# Minibinder mutations against a bacterial tRNA methyltransferase

A tryptophan on a target helix is the landmark of this site, forming a hydrophobic patch with nearby methionine, isoleucine and phenylalanine side chains. The target is a putative bacterial tRNA (cytidine(34)-2'-O)-methyltransferase, and the binder is a helical minibinder of 89 residues. Every structure here is predicted, and every binding outcome is inferred from those predictions without measurement.

Target sequence: MIHVVLFQPEIAPNTGNVGRMCALTRSRLHLIHPLGFVINDRNLRRAGMDYWRALDVHEHRDWASFRASAVAPRRLWLFTTKSTRCFWDARFEDGDGLVFGNEGSGAPEWLHAEIGDEQRVTIPHANPELRSLNLSTAAGIATYEALRQVGLPTQSRAES

Starting binder: MSLEALKKLAARLERLLKELKATDKGNTKKVNKLKWKMWRLINRIAQEAGIELKTVSMSDQFEMSDDELYDLMKNNAEKVIKEFKEKYQ

Predicted complex (target, then binder):
């Protein structure tokens, strides 16, 4: 199982898309408050209710509460454009957490420092002039690479 | 952020709150636009001024009515403005 951790996300559709991906992959989603949005669209709220109830999602008051939680991963990888280590070179393990900063400011400096050099990674892109992928795109790419390495969660119900 | 910049944000939030209260709730498009603008200001001012707010989870938002979300937004804005004025007069 892979954990996906969104640090103070700011755009509701991005968080929703990550949630849908996590539901489909049986990944655990962690939301670190405060959330940078309110869902204003009634139709989106109604559409989200069914799959969100089935999602393995945990919301945390702050980063410290997340780290202290029994449901949190022990190993964390920070996906950041401030690293030169390509995520393809990372060796992901079952139970690892993939951390993404928010859309406006990314991850704060103290979070970069807490994770440490060896577990800060970047998704390479051919155009160095552009700074970042959309949050849900980055989370999807990262999660599926990690799942490629560790495998999809249990197959007991999924025969093959 | 400077105190001057923070005071400007608080003044803007107060103006938006007045506009929200003056807007017919049936004018859904205008109400939603105001809520979106205000909510970003509420969170930013609260963080900078150390004001504690009631959080709203994604799960809660999916089950809240439009009226409940409206009241939460209005009450948080009122709390932030009141506590900001008390701290910084």
């Amino acid at each position: 199982m892979i954990h996906v951790v969104l640090f103070q996300p700011e755009i509701a559709p991005n968080t929703g898309n990550v949630g849908r991906m996590c539901a489909l992959t049986r990944s655990r989603l962690h939301l670190i408050h405060p959330l940078g949005f309110v869902i204003n669209d009634r139709n989106l709220r109604r559409a989200g209710m069914d799959y969100w109830r089935a999602l393995d999602v945990h919301e945390h008051r702050d980063w410290a509460s997340f780290r202290a939680s029994a449901v949190a991963p022990r190993r964390l990888w920070l996906f950041t454009t401030k690293s030169t280590r390509c995520f393809w070179d990372a060796r992901f393990e079952d139970g690892d957490g993939l951390v993404f900063g928010n859309e406006g400011s990314g991850a704060p400096e103290w979070l970069h420092a807490e994770i440490g050099d060896e577990q800060r990674v970047t998704i390479p892109h051919a155009n160095p002039e552009l700074r970042s992928l959309n949050l849900s795109t980055a989370a999807g790419i990262a999660t599926y690479e990690a799942l490629r390495q560790v495998g999809l969660p249990t197959q007991s119900r999924a025969e093959s | 952020m400077s105190l001057e910049a923070l005071k400007k944000l608080a003044a803007r939030l107060e103006r938006l709150l007045k506009e929200l209260k003056a807007t017919d709730k049936g004018n859904t498009k205008k109400v939603n636009k105001l809520k979106w603008k205000m909510w970003r200001l509420i969170n930013r001012i609260a963080q900078e001024a150390g004001i504690e707010l009631k959080t709203v989870s994604m799960s809660d938002q999916f089950e809240m009515s439009d009226d409940e979300l409206y009241d939460l937004m209005k009450n948080n804005a009122e709390k932030v403005i009141k506590e900001f004025k008390e701290k910084y007069q």

At the start, M58 and F62 on binder helix 3 lie against that tryptophan, target W52. Binder W39, on helix 2, rests on the target loop from G36 to V38, while helix 4 reaches target R42 and R45. This design is the first running best.

## F to Q at position 62

Changing F to Q at position 62 is predicted to be damaging. Binder F62 nestles among target I39, R45, G48, M49 and W52, and the mutant cannot be placed reliably. A polar amide is probably a poor substitute for an aromatic ring on this largely nonpolar surface.

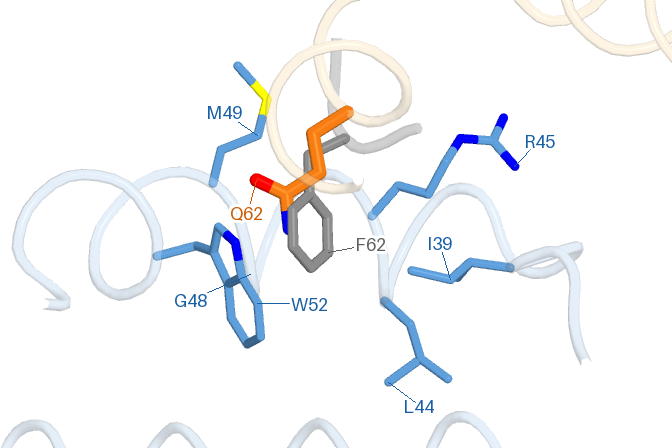
F to Q at position 62, overlaid on the earlier pose, with the old side chain in gray, the new one in orange and target residues including I39, M49 and W52 in blue. In every panel, a dashed line is a polar contact in that particular model; only those that persist from model to model count as bonds in the text.

## W to M at position 39 and E to Y at position 63

Together, W to M at position 39 and E to Y at position 63 are predicted to be damaging. In the running best, binder W39 covers target G36, F37 and V38, and binder E63 forms a salt bridge with target R53. The mutant's binding mode is uncertain, and losing either the broad ring or the charge could be responsible.

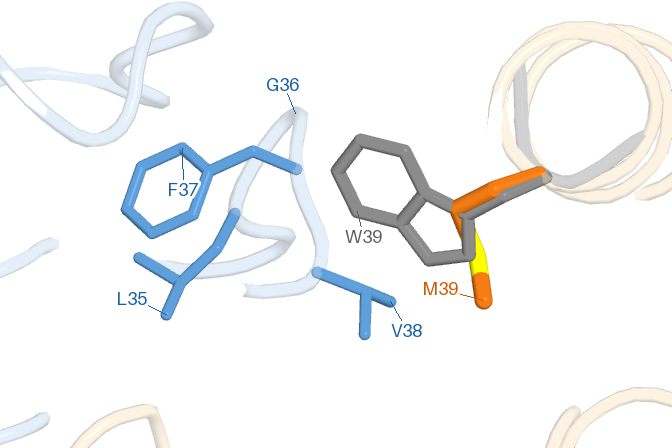
W to M at position 39, overlaid on the earlier pose beside target G36, F37 and V38.

## L to Q at position 69

The mutant with L to Q at position 69 carries a change predicted to be damaging. Binder L69 leans on target R45, and no dependable complex emerges with glutamine. The position may need a nonpolar side chain of leucine's shape.

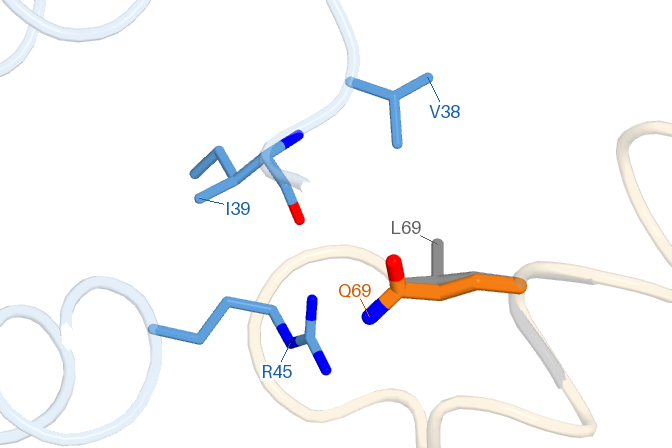
L to Q at position 69, overlaid on the earlier pose near target V38, I39 and R45.

## T to M at position 55

Substituting T to M at position 55 is predicted to be strongly advantageous. Threonine in this binder loop only grazes target H33, whereas methionine lies against both H33 and R61, probably thanks to its longer, flexible side chain.

Elsewhere, binder R40 gains hydrogen bonds to the backbone of target E10 and G36, and binder Q47 meets target P34. The hydrogen bond from binder S59 to target W52 and the salt bridge from binder D66 to target R42 disappear. This mutant becomes the running best.

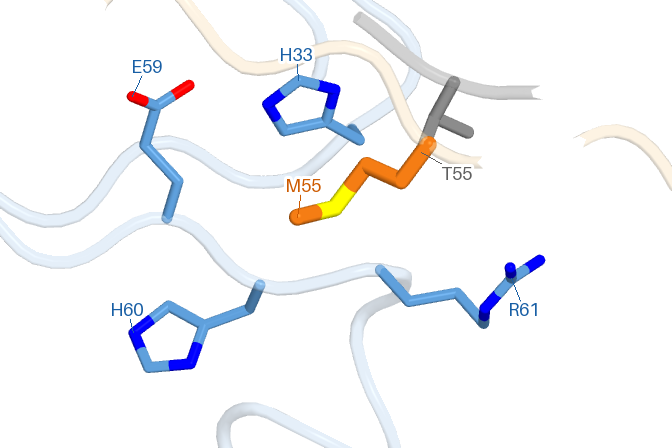
T to M at position 55, with target H33, E59, H60 and R61.

## M to Q at position 64

For M to Q at position 64, the predicted effect is damaging. The backbone hydrogen bond between binder M64 and target R45 fades to a marginal contact, and binder R40 and Q47 lose their hold on the target. Such distant losses suggest that this loop residue influences how the binder sits.

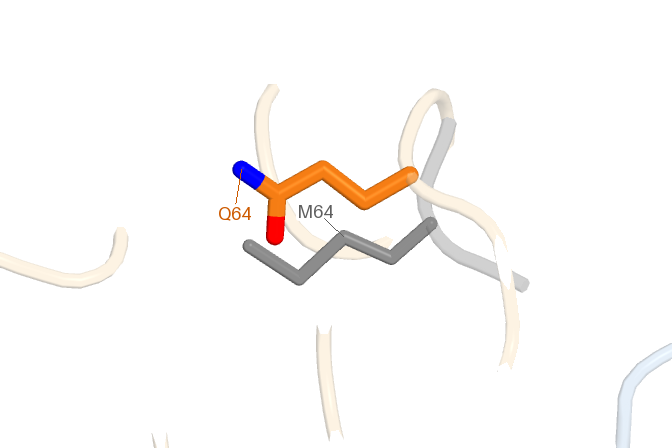
M to Q at position 64, with no target residue near enough to be drawn.

## E to V at position 63 and S to D at position 65

Pairing E to V at position 63 with S to D at position 65 is predicted to be severely damaging. Binder E63 contacts target M49 and pairs with target R53, while binder S65 only brushes target R45. Valine cannot keep the salt bridge, a plausible cause, but the mutant has no trustworthy placement and the aspartate may contribute.

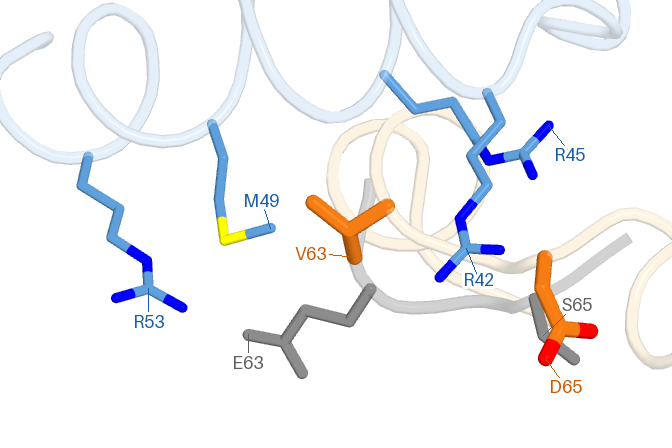
E to V at position 63 and S to D at position 65, overlaid on the earlier pose with target R42, R45, M49 and R53.

## N to Y at position 43 and S to E at position 57

With N to Y at position 43 and S to E at position 57, the predicted result is highly damaging. Binder N43 sits against target P34, but tyrosine only skims P34 and L35. Binder E57 presses on target E59, which serine scarcely reaches, bringing negative charges together. The contacts of binder R40 and Q47 also go. Repulsion, added bulk or both may be responsible.

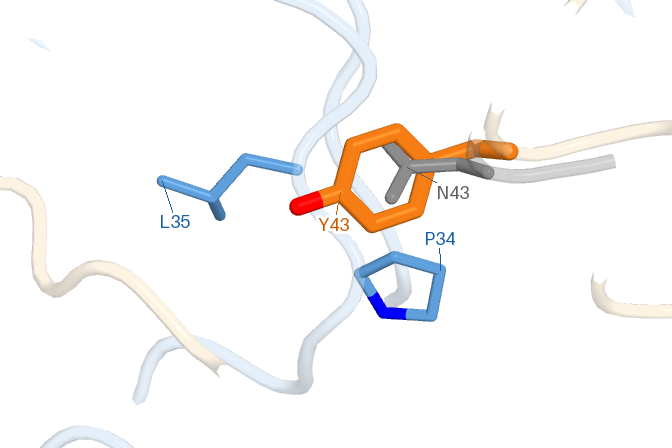
N to Y at position 43, beside target P34 and L35.

## R to L at position 40 and M to Q at position 64

Combining R to L at position 40 with M to Q at position 64 is predicted to be damaging. Leucine cannot donate arginine's hydrogen bonds to the backbone of target E10 and G36, and binder Q64 again loses the bond to target R45. Binder W39 and D66 gain contacts, while N43 and Q47 leave target P34. Since the mutation at position 64 is unfavorable alone, leucine's share is unclear.

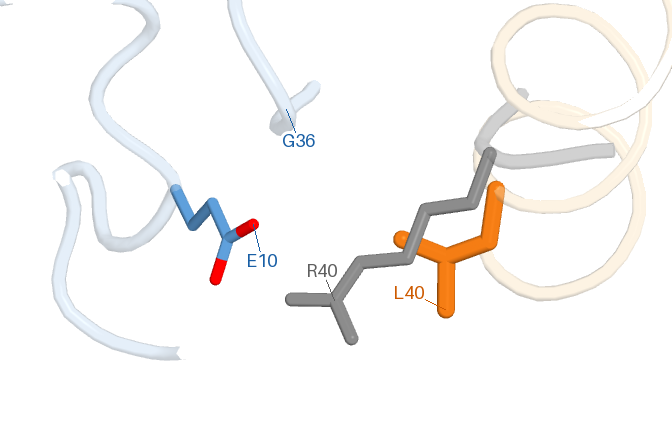
R to L at position 40, near target E10 and G36.

## R to G at position 40 and S to N at position 57

The mutations R to G at position 40 and S to N at position 57 are jointly predicted to be damaging. Binder G40 makes no consistent target contact, although binder N57 settles against target E59. Glycine gives up arginine's hydrogen bonds and may loosen helix 2, but its effect is not isolated.

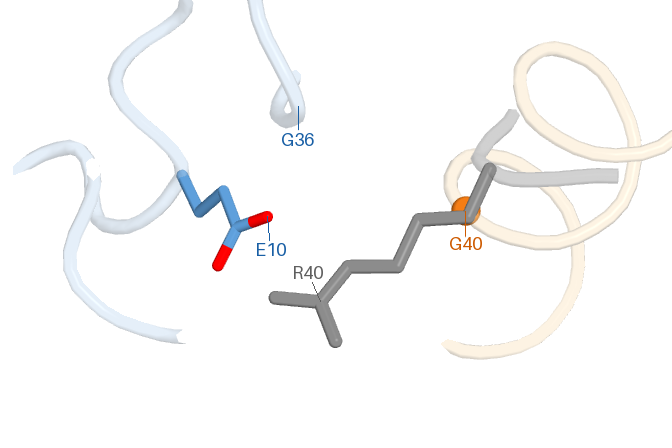
R to G at position 40, with target E10 and G36.

## L to K at position 53 and L to F at position 69

Introducing L to K at position 53 and L to F at position 69 is predicted to be severely damaging. In the running best, binder L53 makes a backbone hydrogen bond to target R61, and binder L69 rests on target R45. The mutant complex is too uncertain to show whether the new charge or the larger ring is at fault.

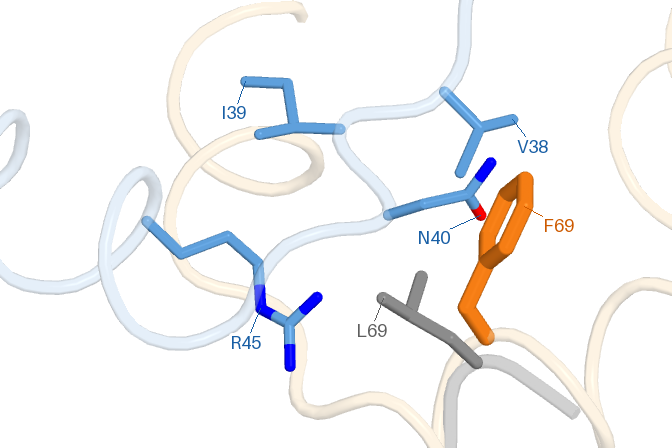
L to F at position 69, overlaid on the earlier pose by target V38, I39, N40 and R45.

## L to F at position 53 and M to V at position 58

Taken together, L to F at position 53 and M to V at position 58 are predicted to be damaging. Binder F53 loses the backbone bond to target R61. Binder V58 keeps target F37, W52 and E59 but misses L35 and I39, suggesting that valine is too short to span the patch. Binder K35 and R40 also lose hydrogen bonds, and either mutation could carry the cost.

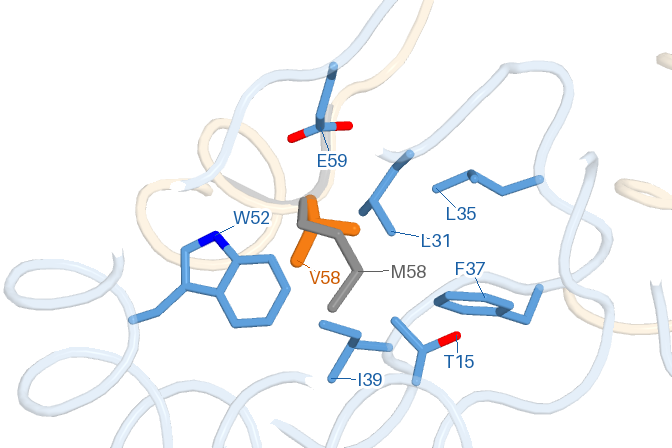
M to V at position 58, among target L35, F37, I39, W52 and E59.

## K to S at position 35

Changing K to S at position 35 is predicted to be tolerated, leaving the design about level. Binder K35 hydrogen-bonds to target N40, whereas serine hardly reaches V38 or N40. New hydrogen bonds from binder W39, N43 and S59 may compensate, or the lysine's bond may matter little. The mutation is not carried forward.

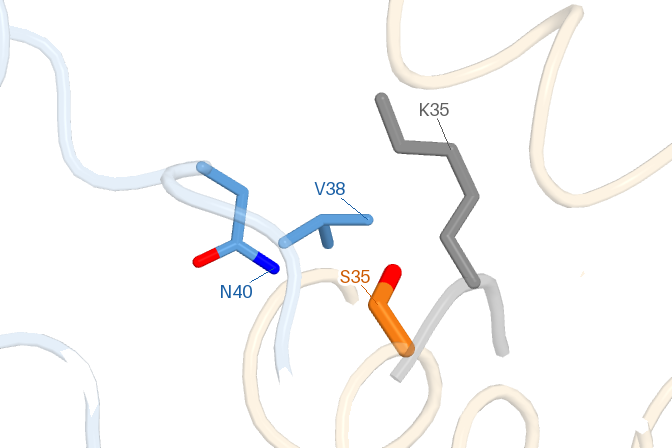
K to S at position 35, next to target V38 and N40.

## R to M at position 40 and L to R at position 53

For R to M at position 40 with L to R at position 53, the effect is predicted to be damaging. The hydrogen bonds from these binder positions to target E10, G36 and R61 give way to glancing contacts with G36 and P34. Binder W39, N43 and S59 gain hydrogen bonds, apparently without making up the difference.

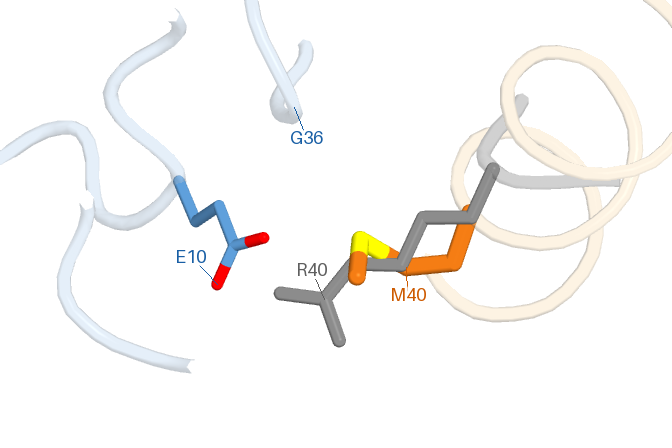
R to M at position 40, beside target E10 and G36.

## K to V at position 35

The mutation K to V at position 35 is predicted to be tolerated, with essentially no change. Valine drops the bond to target N40, as serine does, so that bond looks dispensable. Binder W39 gains a hydrogen bond to target F37, while binder R40 loses its own, which suggests that R40's bonds are not essential in every setting. The running best keeps K35.

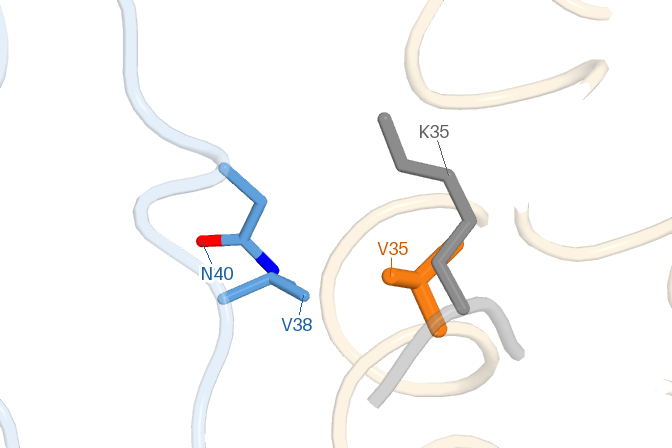
K to V at position 35, with target V38 and N40.

## N to Q at position 32 and F to Q at position 62

The combination of N to Q at position 32 and F to Q at position 62 is predicted to be severely damaging. In the running best, binder N32 lies against target N40 and makes a backbone hydrogen bond to it, while binder F62 covers the patch around target W52. No reliable arrangement is found for the mutant. Losing the ring, already unfavorable in the starting design, probably contributes, but the share of position 32 is unknown.

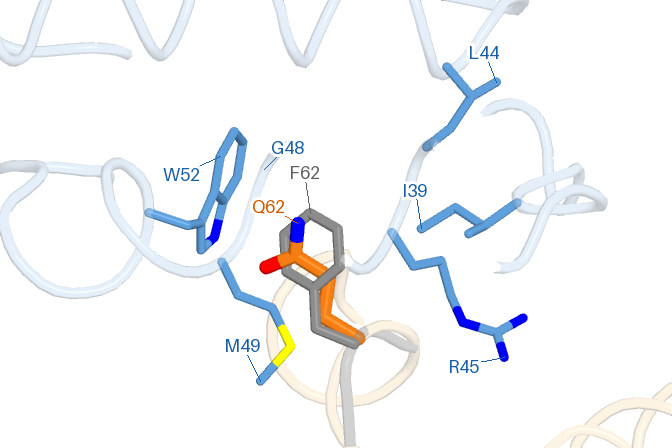
F to Q at position 62, among target I39, R45, G48, M49 and W52.

## W to Q at position 36 and M to V at position 73

Jointly, W to Q at position 36 and M to V at position 73 are predicted to be strongly advantageous. Binder W36 only grazes target E10 and V38, whereas glutamine lies against V38 and hydrogen-bonds to its backbone. Binder position 73 stays in faint contact with target V38.

Binder W39 and Q61 gain hydrogen bonds to the backbone of target F37, and binder N43 to that of target L35, while binder Q47 leaves target P34. A slimmer polar residue may let helix 2 fit this loop more closely, though neither mutation is tested alone. Both join M55 in the new running best.

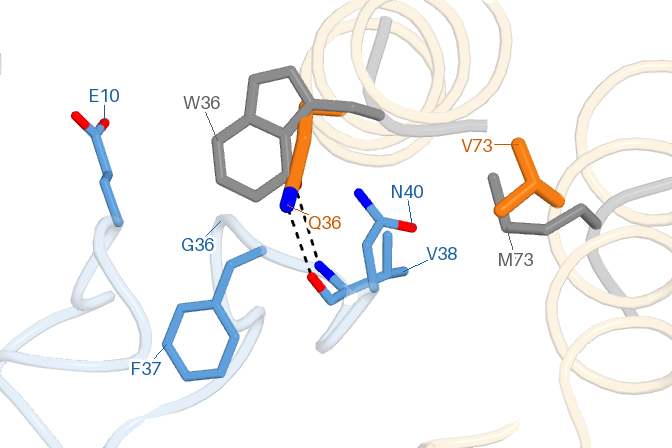
W to Q at position 36 and M to V at position 73, with target E10, G36, F37, V38 and N40.

## Q to L at position 61

Q to L at position 61 is predicted to be tolerated, bringing neither a clear gain nor a clear loss. Binder Q61 hydrogen-bonds to the backbone of target F37 and I39 and touches V38 and I39. Leucine gives up the bonds but lies against all three residues, so nonpolar contact may make up for them. Elsewhere, binder D66 meets target R42, while binder M55 and M58 leave target E59 and I39, respectively. The running best keeps Q61.

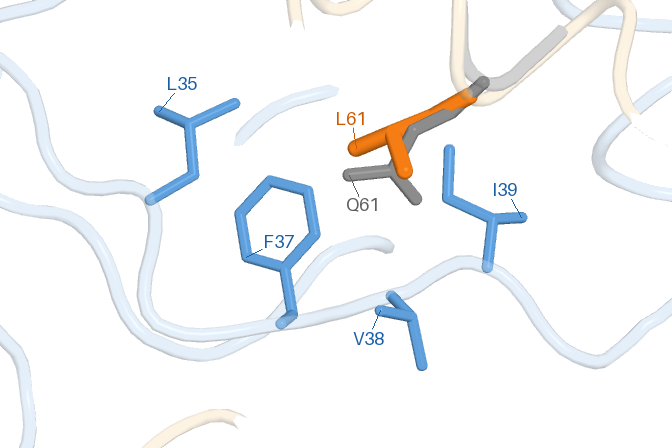
Q to L at position 61, beside target L35, F37, V38 and I39.

## L to F at position 69

On its own, L to F at position 69 is predicted to be severely damaging. Both side chains rest on target V38, so the local contact does not explain the result. Farther away, binder K35 loses its hydrogen bond to target N40, and binder W39 loses its contact with target G36 and its bond to the F37 backbone. The larger ring may push helix 2 away from the target loop. The running best keeps L69.

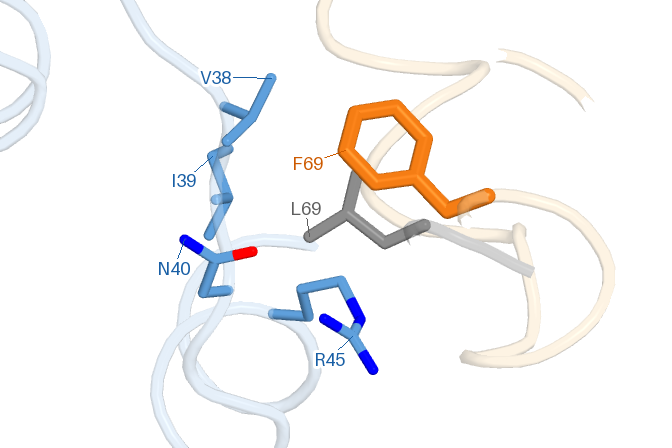
L to F at position 69, near target V38, I39, N40 and R45.

## The overall best design

The overall best carries T to M at position 55, W to Q at position 36 and M to V at position 73. Together these mutations are predicted to be strongly advantageous over the start, and the interface is modelled with confidence.

Final binder: MSLEALKKLAARLERLLKELKATDKGNTKKVNKLKQKMWRLINRIAQEAGIELKMVSMSDQFEMSDDELYDLVKNNAEKVIKEFKEKYQ

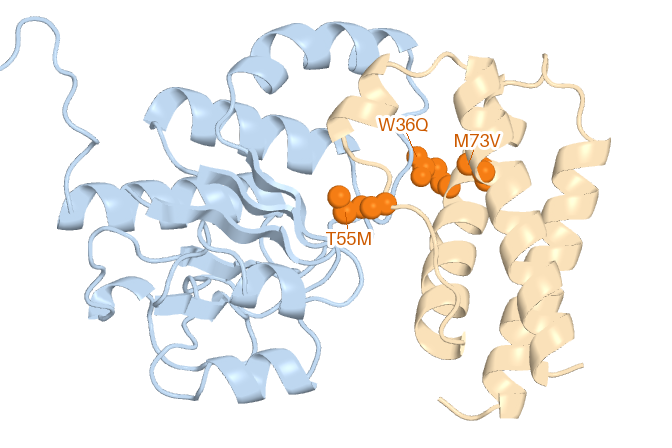
The whole final complex, with the target in pale blue, the binder in pale orange and the mutated side chains Q36, M55 and V73 as orange spheres.

## What this target wants from a binder

The predictions favor nonpolar cover for the patch around target W52, with an aromatic ring at binder position 62 and probably a long side chain such as methionine at 58. They also favor methionine at binder position 55, reaching target H33 and R61, along with methionine at 64 and leucine at 69.

The target loop from P34 to N40 offers backbone groups for hydrogen bonds, and the best design meets them with binder Q36, W39, R40 and N43. Binder E63 and D66 supply negative charge near target arginines. None of these residues is mutated alone, so their individual worth is inferred. Binder position 35 accepts serine or valine, and position 61 accepts leucine.

The predictions argue against glutamine at binder positions 62, 64 and 69, and against phenylalanine at 69. With less certainty, because the mutations come in pairs, they also disfavor replacing binder R40, L53 or E63, putting a bulky ring at 43, or placing a negative charge at 57 beside target E59.